How does a protein get a grip on a surface that offers so little charge? The site we will look at, on the growth inhibitor PemK from Sphingomonas, is a largely nonpolar stretch of helices and strands, and many of its hydrogen-bonding partners lie in the backbone. Our binder was a nanobody. All the structures and binding effects you will meet were computed rather than measured.

The target: MTDFRPGALARVPFPYVDKNRLSHRPAVVVAVVPDGPEGPLLWVLMVTSAENPRWPGDIDVIDNHAAVGLPAPSLIRTAKIATVAARDAEWRGDIGPDLWAAVCERLGRHAQAWQSA

The starting nanobody: QVQLAESGGGLVQAGGSLRLSCAASGRLSRFLGMGWFRQAPGKERDFVAGIFNLNGRLYYADSVKGRFTITRDNYKNTLYLQMDSLKPEDTAVYYCKGVTLDTATDELYAVWGQGTLVTVSS

Computed backbone of the complex, before any changes:
Amino acid sequence: MTDFRPGALARVPFPYVDKNRLSHRPAVVVAVVPDGPEGPLLWVLMVTSAENPRWPGDIDVIDNHAAVGLPAPSLIRTAKIATVAARDAEWRGDIGPDLWAAVCERLGRHAQAWQSA
Amino acid sequence: QVQLAESGGGLVQAGGSLRLSCAASGRLSRFLGMGWFRQAPGKERDFVAGIFNLNGRLYYADSVKGRFTITRDNYKNTLYLQMDSLKPEDTAVYYCKGVTLDTATDELYAVWGQGTLVTVSS
């Protein structure tokens, strides 16, 4: 089993218009949840094309995309965490310490729940 | 679902110290963040101290900086609050909170403990 860690870059499935074929998307692993009902789960941030409209908290991976294993300029979308099964993910690399620090800083801002009553 | 249970509250003289514990029924790594809140009678529940679990960054309310220390023990799955130089205005029920993701809906939600009473006498 691939040993995912926070900051890993993975390819994960998501539904598309063509339901006869699964499409995969790059995603950043935030956490590994080892006791999922059908094996380990990953909490991930989806990575999307830099040509798409920006959301608050998006992290640009424009000039450095190749260095982290992304084929095109991209955005790490920190506003929403998604759950995927680890068995469905393919490891592709790591985003590195600078991007990981940026991810943690953005997620800290979104996770206001730990400071709200 | 992971549950949280506080202990260590009690009666203490002003200037004294207490350590609160928050035992989790599962791994602390299941939480994105954890913290302590307190509620004095007739008041809203207020933030005291927190940890963002992904990078270990600590946060304190201004009123407790320098007097309170939050720590965690990932082996014992326990969050602590060391409270020093206690004042009567620190009197409150103290609650442990953890924020996690609902894997079915992908929405963040809070898990709370039952609370532990701290009374600081003059």

Numbering runs sequentially along each chain, not by an antibody scheme. At the outset, CDR1 lay against the target's strands, CDR2 covered the helix around target C104, and CDR3 reached from target T83 to W114. In each step, we compare a variant with the best design so far, the current lead.

## Step 1: positions 30 and 106

Next to the starting design, the R30W and D106W variant was predicted to bind far worse. R30, in CDR1, had rested against target V33, while D106, in CDR3, had hydrogen-bonded to target T83 and its backbone. Tryptophan is bulky and lacks a carboxylate, but the variant could not be placed reliably, and we cannot blame either mutation alone.

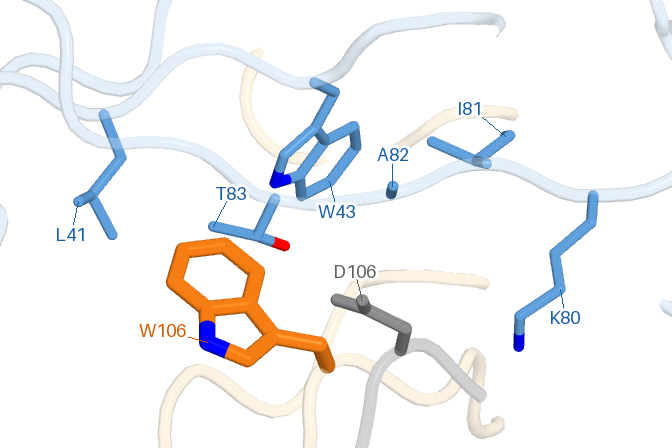
D106W, overlaid on the earlier pose near target I81, A82 and T83, with the old side chain gray, the new one orange and target residues blue. The close-ups each come from a single predicted structure, whose polar contacts are dashed; a bond that most other predictions lack is treated as absent in the text.

## Step 2: positions 32 and 100

With L32I and T100L, binding was expected to decrease. L32, in CDR1, had nestled against target W43 and I81, and T100, in CDR3, had only grazed W43. Both mutations change side-chain branching, but no dependable model emerged to show which mattered.

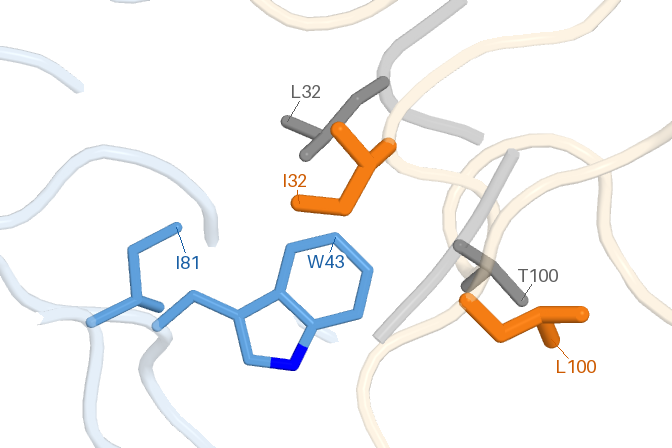
L32I and T100L beside target W43 and I81.

## Step 3: position 52

F52N brought a predicted gain in affinity. The CDR2 phenylalanine had lain across target C104, L107 and G108. Asparagine instead hydrogen-bonded to the C104 backbone and touched target W114, while binder L54 reached target L107 and binder T103 reached target W43. Perhaps the smaller side chain let the loops settle closer. This became the current lead.

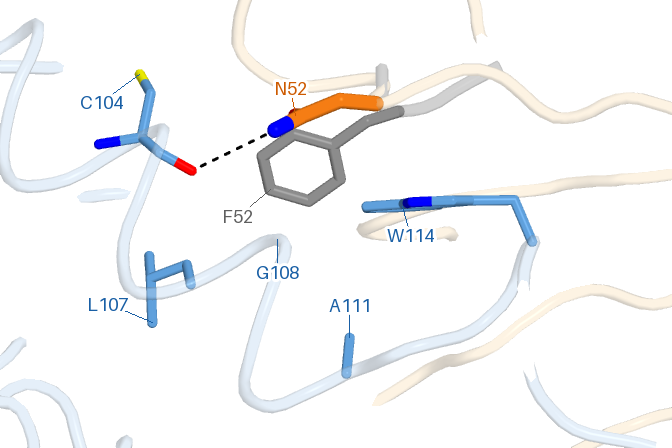
F52N among target C104, L107, G108 and W114.

## Step 4: position 99

The binder with V99G was predicted to underperform the current lead by a wide margin. V99, in CDR3, had sat against target A111. Glycine removes that nonpolar contact and loosens the backbone, either of which might explain why the variant found no convincing placement.

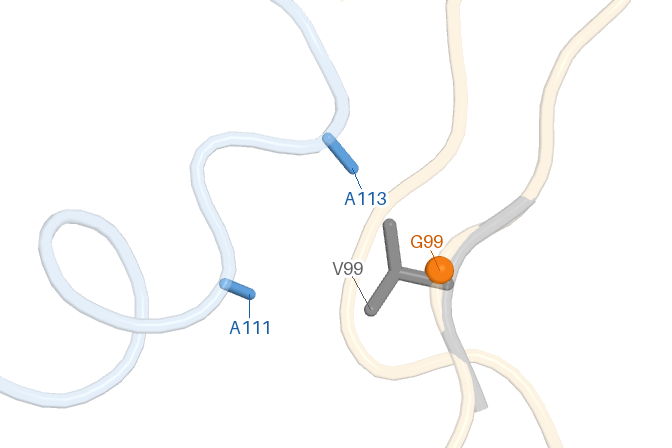
V99G, overlaid on the earlier pose near target A111 and A113.

## Step 5: positions 50 and 52

For modelled binding, G50W with N52W was strongly detrimental. In CDR2, G50 had just brushed target W114, and N52 had supplied the bond to target C104. Two indole rings may have overcrowded this spot, though the new arrangement remained uncertain.

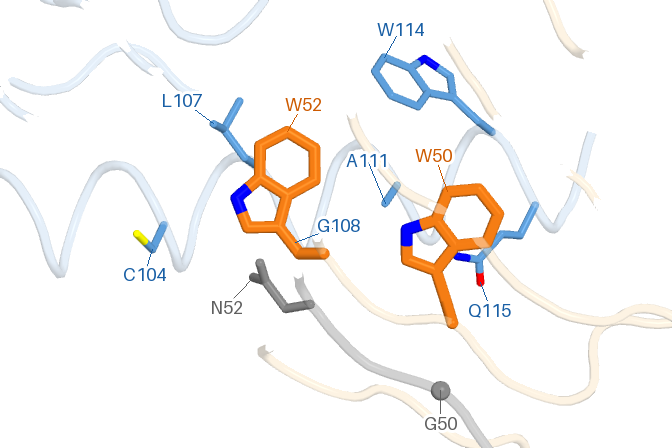
G50W and N52W near target C104, G108 and W114.

## Step 6: position 55

Compared with the current lead, N55F was predicted to bind far worse. N55, also in CDR2, had touched target C104. The variant gave no trustworthy structure, so we can only suspect that a large ring fitted poorly in place of a compact amide.

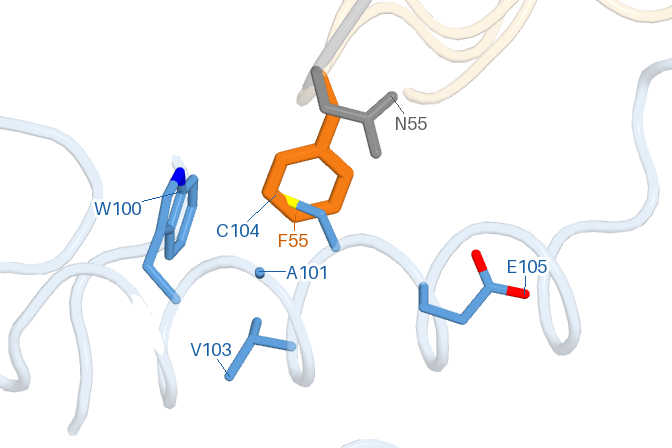
N55F, overlaid on the earlier pose near target W100, C104 and E105.

## Step 7: positions 59 and 106

With Y59S and D106E, expected binding fell. CDR2 position 59 skimmed target Q115 both before and after. Glutamate kept the bond to the target's T83 backbone but lost the other bond to T83, and binder T103 left target W43. The extra methylene may have misplaced the carboxylate, although losing the tyrosine ring could also have contributed.

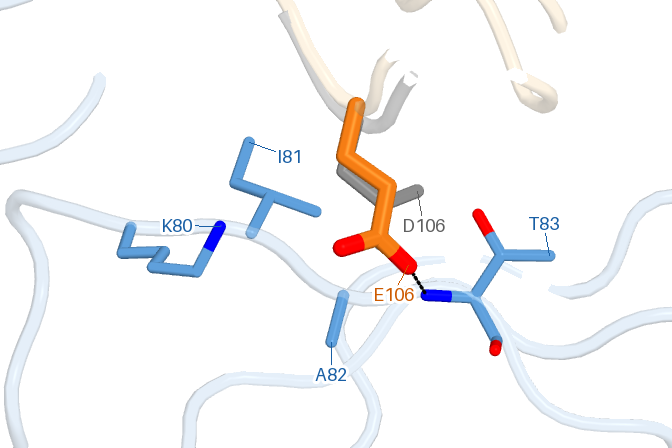
D106E beside target A82 and T83.

## Step 8: position 32

L32I alone gave roughly unchanged predicted affinity. Leucine's firm contact with target W43 gave way to light touches on target W43, I81, L107, A111 and W114, apparently an even trade. That points to T100L, or the pairing, in step 2, though the background then was different. The current lead stayed.

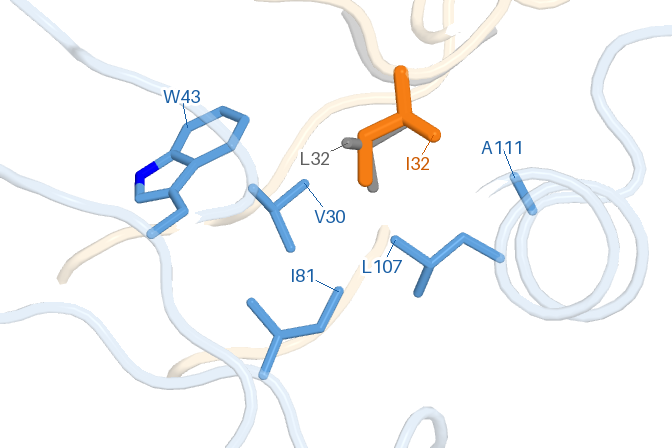
L32I among target W43, I81, L107 and A111.

## Step 9: position 108

The L108Q binder was predicted to fall far short of the current lead. L108, in CDR3, had made only glancing contact with target I81, which hardly explains so large a loss. The variant's placement was unresolved; perhaps leucine had supported the loop's shape.

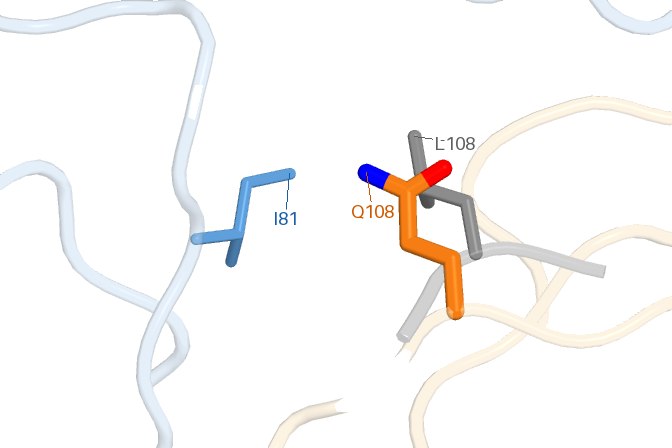
L108Q near target I81.

## Step 10: positions 30 and 59

As far as predicted binding goes, R30P with Y59F was beneficial. Proline kept arginine's contact with target V33 and added target W43. Phenylalanine settled against target W114, where tyrosine had only skimmed Q115. Both mutations plausibly suited these nonpolar partners by shedding polar groups, and we cannot divide the credit. Both went into the current lead.

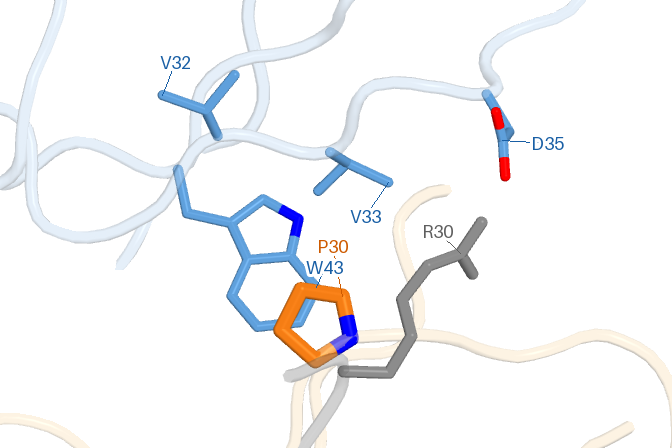
R30P near target V33 and W43.

## Step 11: position 52

Set beside the current lead, N52H was predicted to bind far worse. Histidine lost target W114, yet kept the bond to the target's C104 backbone, added one to the G108 backbone and pressed against G108. Binder L54 also gained target W100. So the contacts don't explain the loss, although a ring may fit poorly here, as phenylalanine had hinted.

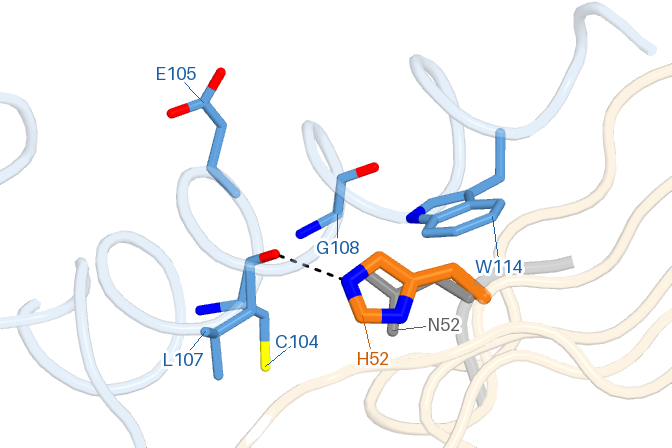
N52H near target C104, G108 and W114.

## Step 12: positions 52 and 108

With N52S and L108H, binding was expected to drop steeply. Serine might be too short to reach target C104 as asparagine had, and histidine replaced a leucine lying lightly on target I81 and H110. With no credible complex to inspect, the cause remained open.

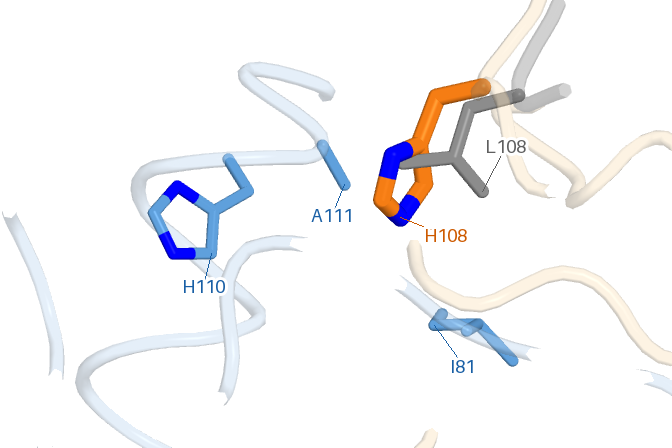
L108H, overlaid on the earlier pose near target I81, H110 and A111.

## Step 13: positions 32 and 33

L32I with G33V produced a predicted affinity gain. Binder position 32 shifted from target W43 to L107 and A111. Next door in CDR1, glycine had scarcely met target A113, whereas valine engaged A111, Q112 and W114. The costs were binder F37's contact with target S116, N52's with target W114 and W112's with target A117. Since L32I had been neutral in an earlier design, valine filling a gap seems a likely contributor, but it was never tried alone. Both mutations were carried forward.

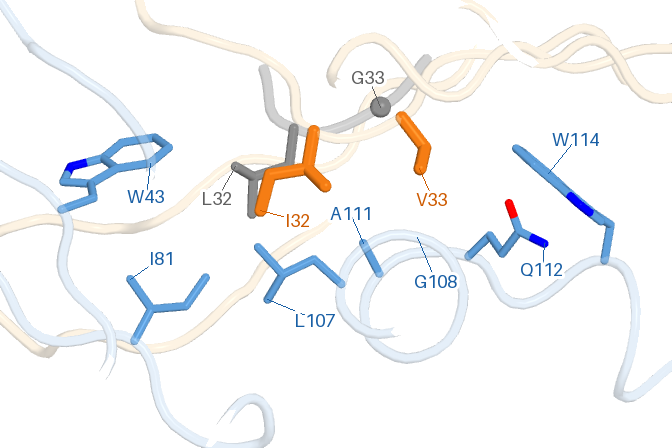
L32I and G33V among target W43, L107, A111, Q112 and W114.

## Step 14: positions 29 and 110

The binder with S29M and A110D was predicted to underperform the current lead. In CDR1, serine had grazed target W43, and methionine merely grazed W43 and V33. CDR3 position 110 made no lasting contact either way. Despite gains elsewhere, binder I32 and V99 lost target A111, and T103 lost target W43, so the damage was probably indirect.

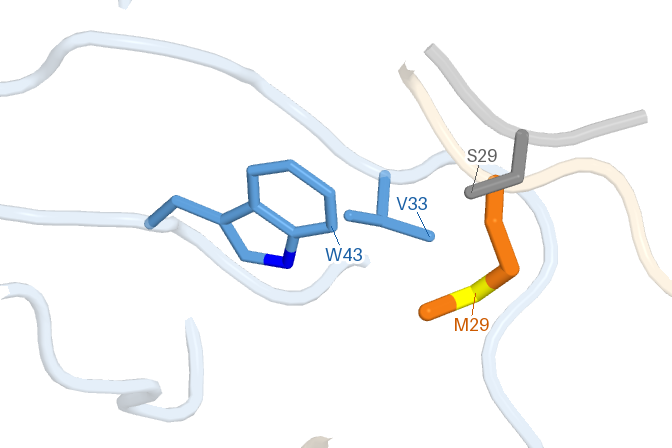
S29M near target V33 and W43.

## Step 15: positions 33 and 35

For computed binding, V33L with G35L was highly detrimental. Binder V33 had fitted against target A111, Q112 and W114, and nearby G35 had just reached W114. Two leucines may have needed more room than there was, but no reliable model showed this.

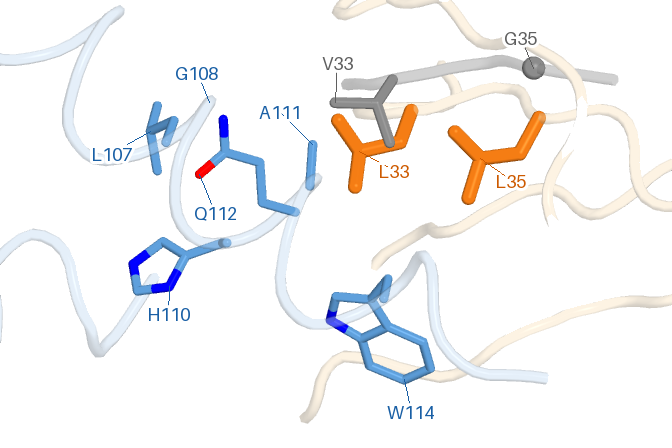
V33L and G35L near target A111, Q112 and W114.

## Step 16: positions 33 and 59

Next to the current lead, V33I with F59L was predicted to bind worse. Isoleucine kept target A111 but lost Q112 and W114, and leucine gave up phenylalanine's contact with W114. Binder P30 and L54 picked up target A31 and V30, respectively, which apparently did not compensate for uncovering that tryptophan.

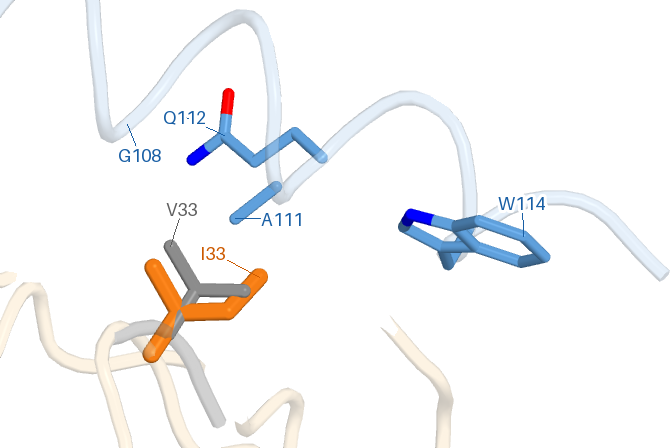
V33I near target A111, Q112 and W114.

## What this target wants

The best design came from step 13 and carried R30P, L32I, G33V, F52N and Y59F. It was predicted to bind far better than the start, though its modelled interface was only moderately certain.

Its sequence: QVQLAESGGGLVQAGGSLRLSCAASGRLSPFIVMGWFRQAPGKERDFVAGINNLNGRLFYADSVKGRFTITRDNYKNTLYLQMDSLKPEDTAVYYCKGVTLDTATDELYAVWGQGTLVTVSS

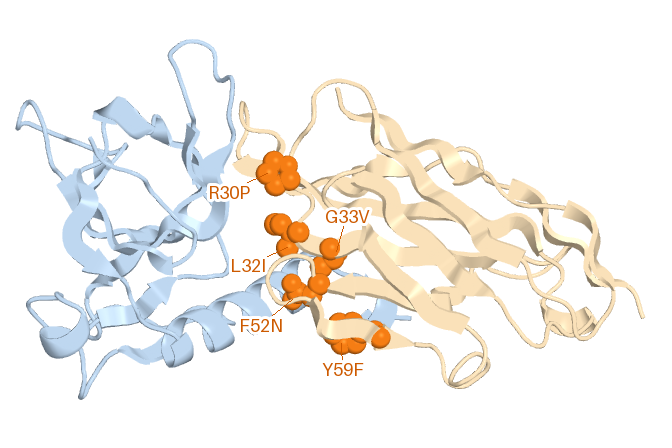
The final complex, with the target pale blue, the binder pale orange and side chains that differ from the start as orange spheres.

So what do the predictions favor? First, closely fitted nonpolar side chains. On the target's helical side, binder I32, V33 and V99 gathered around A111, binder L54 covered L107, and binder V33, F47 and F59 met W114. On the strand side, binder P30, L101 and T103 shared target W43.

Second, they favor compact polar groups in particular places: asparagine at binder 52, bonded to the target's C104 backbone, another at 55 beside it, and aspartate at 106, bonded to target T83.

Finally, they argue against rings at binder 52 or 55, glycine at 99 and polar replacements for L108. More tentatively, because those mutations came in pairs, they discourage anything larger than valine at 33, bulk at 35 or 50, and losing the aromatic ring at 59. At this site, extra contacts alone did not guarantee better predicted binding.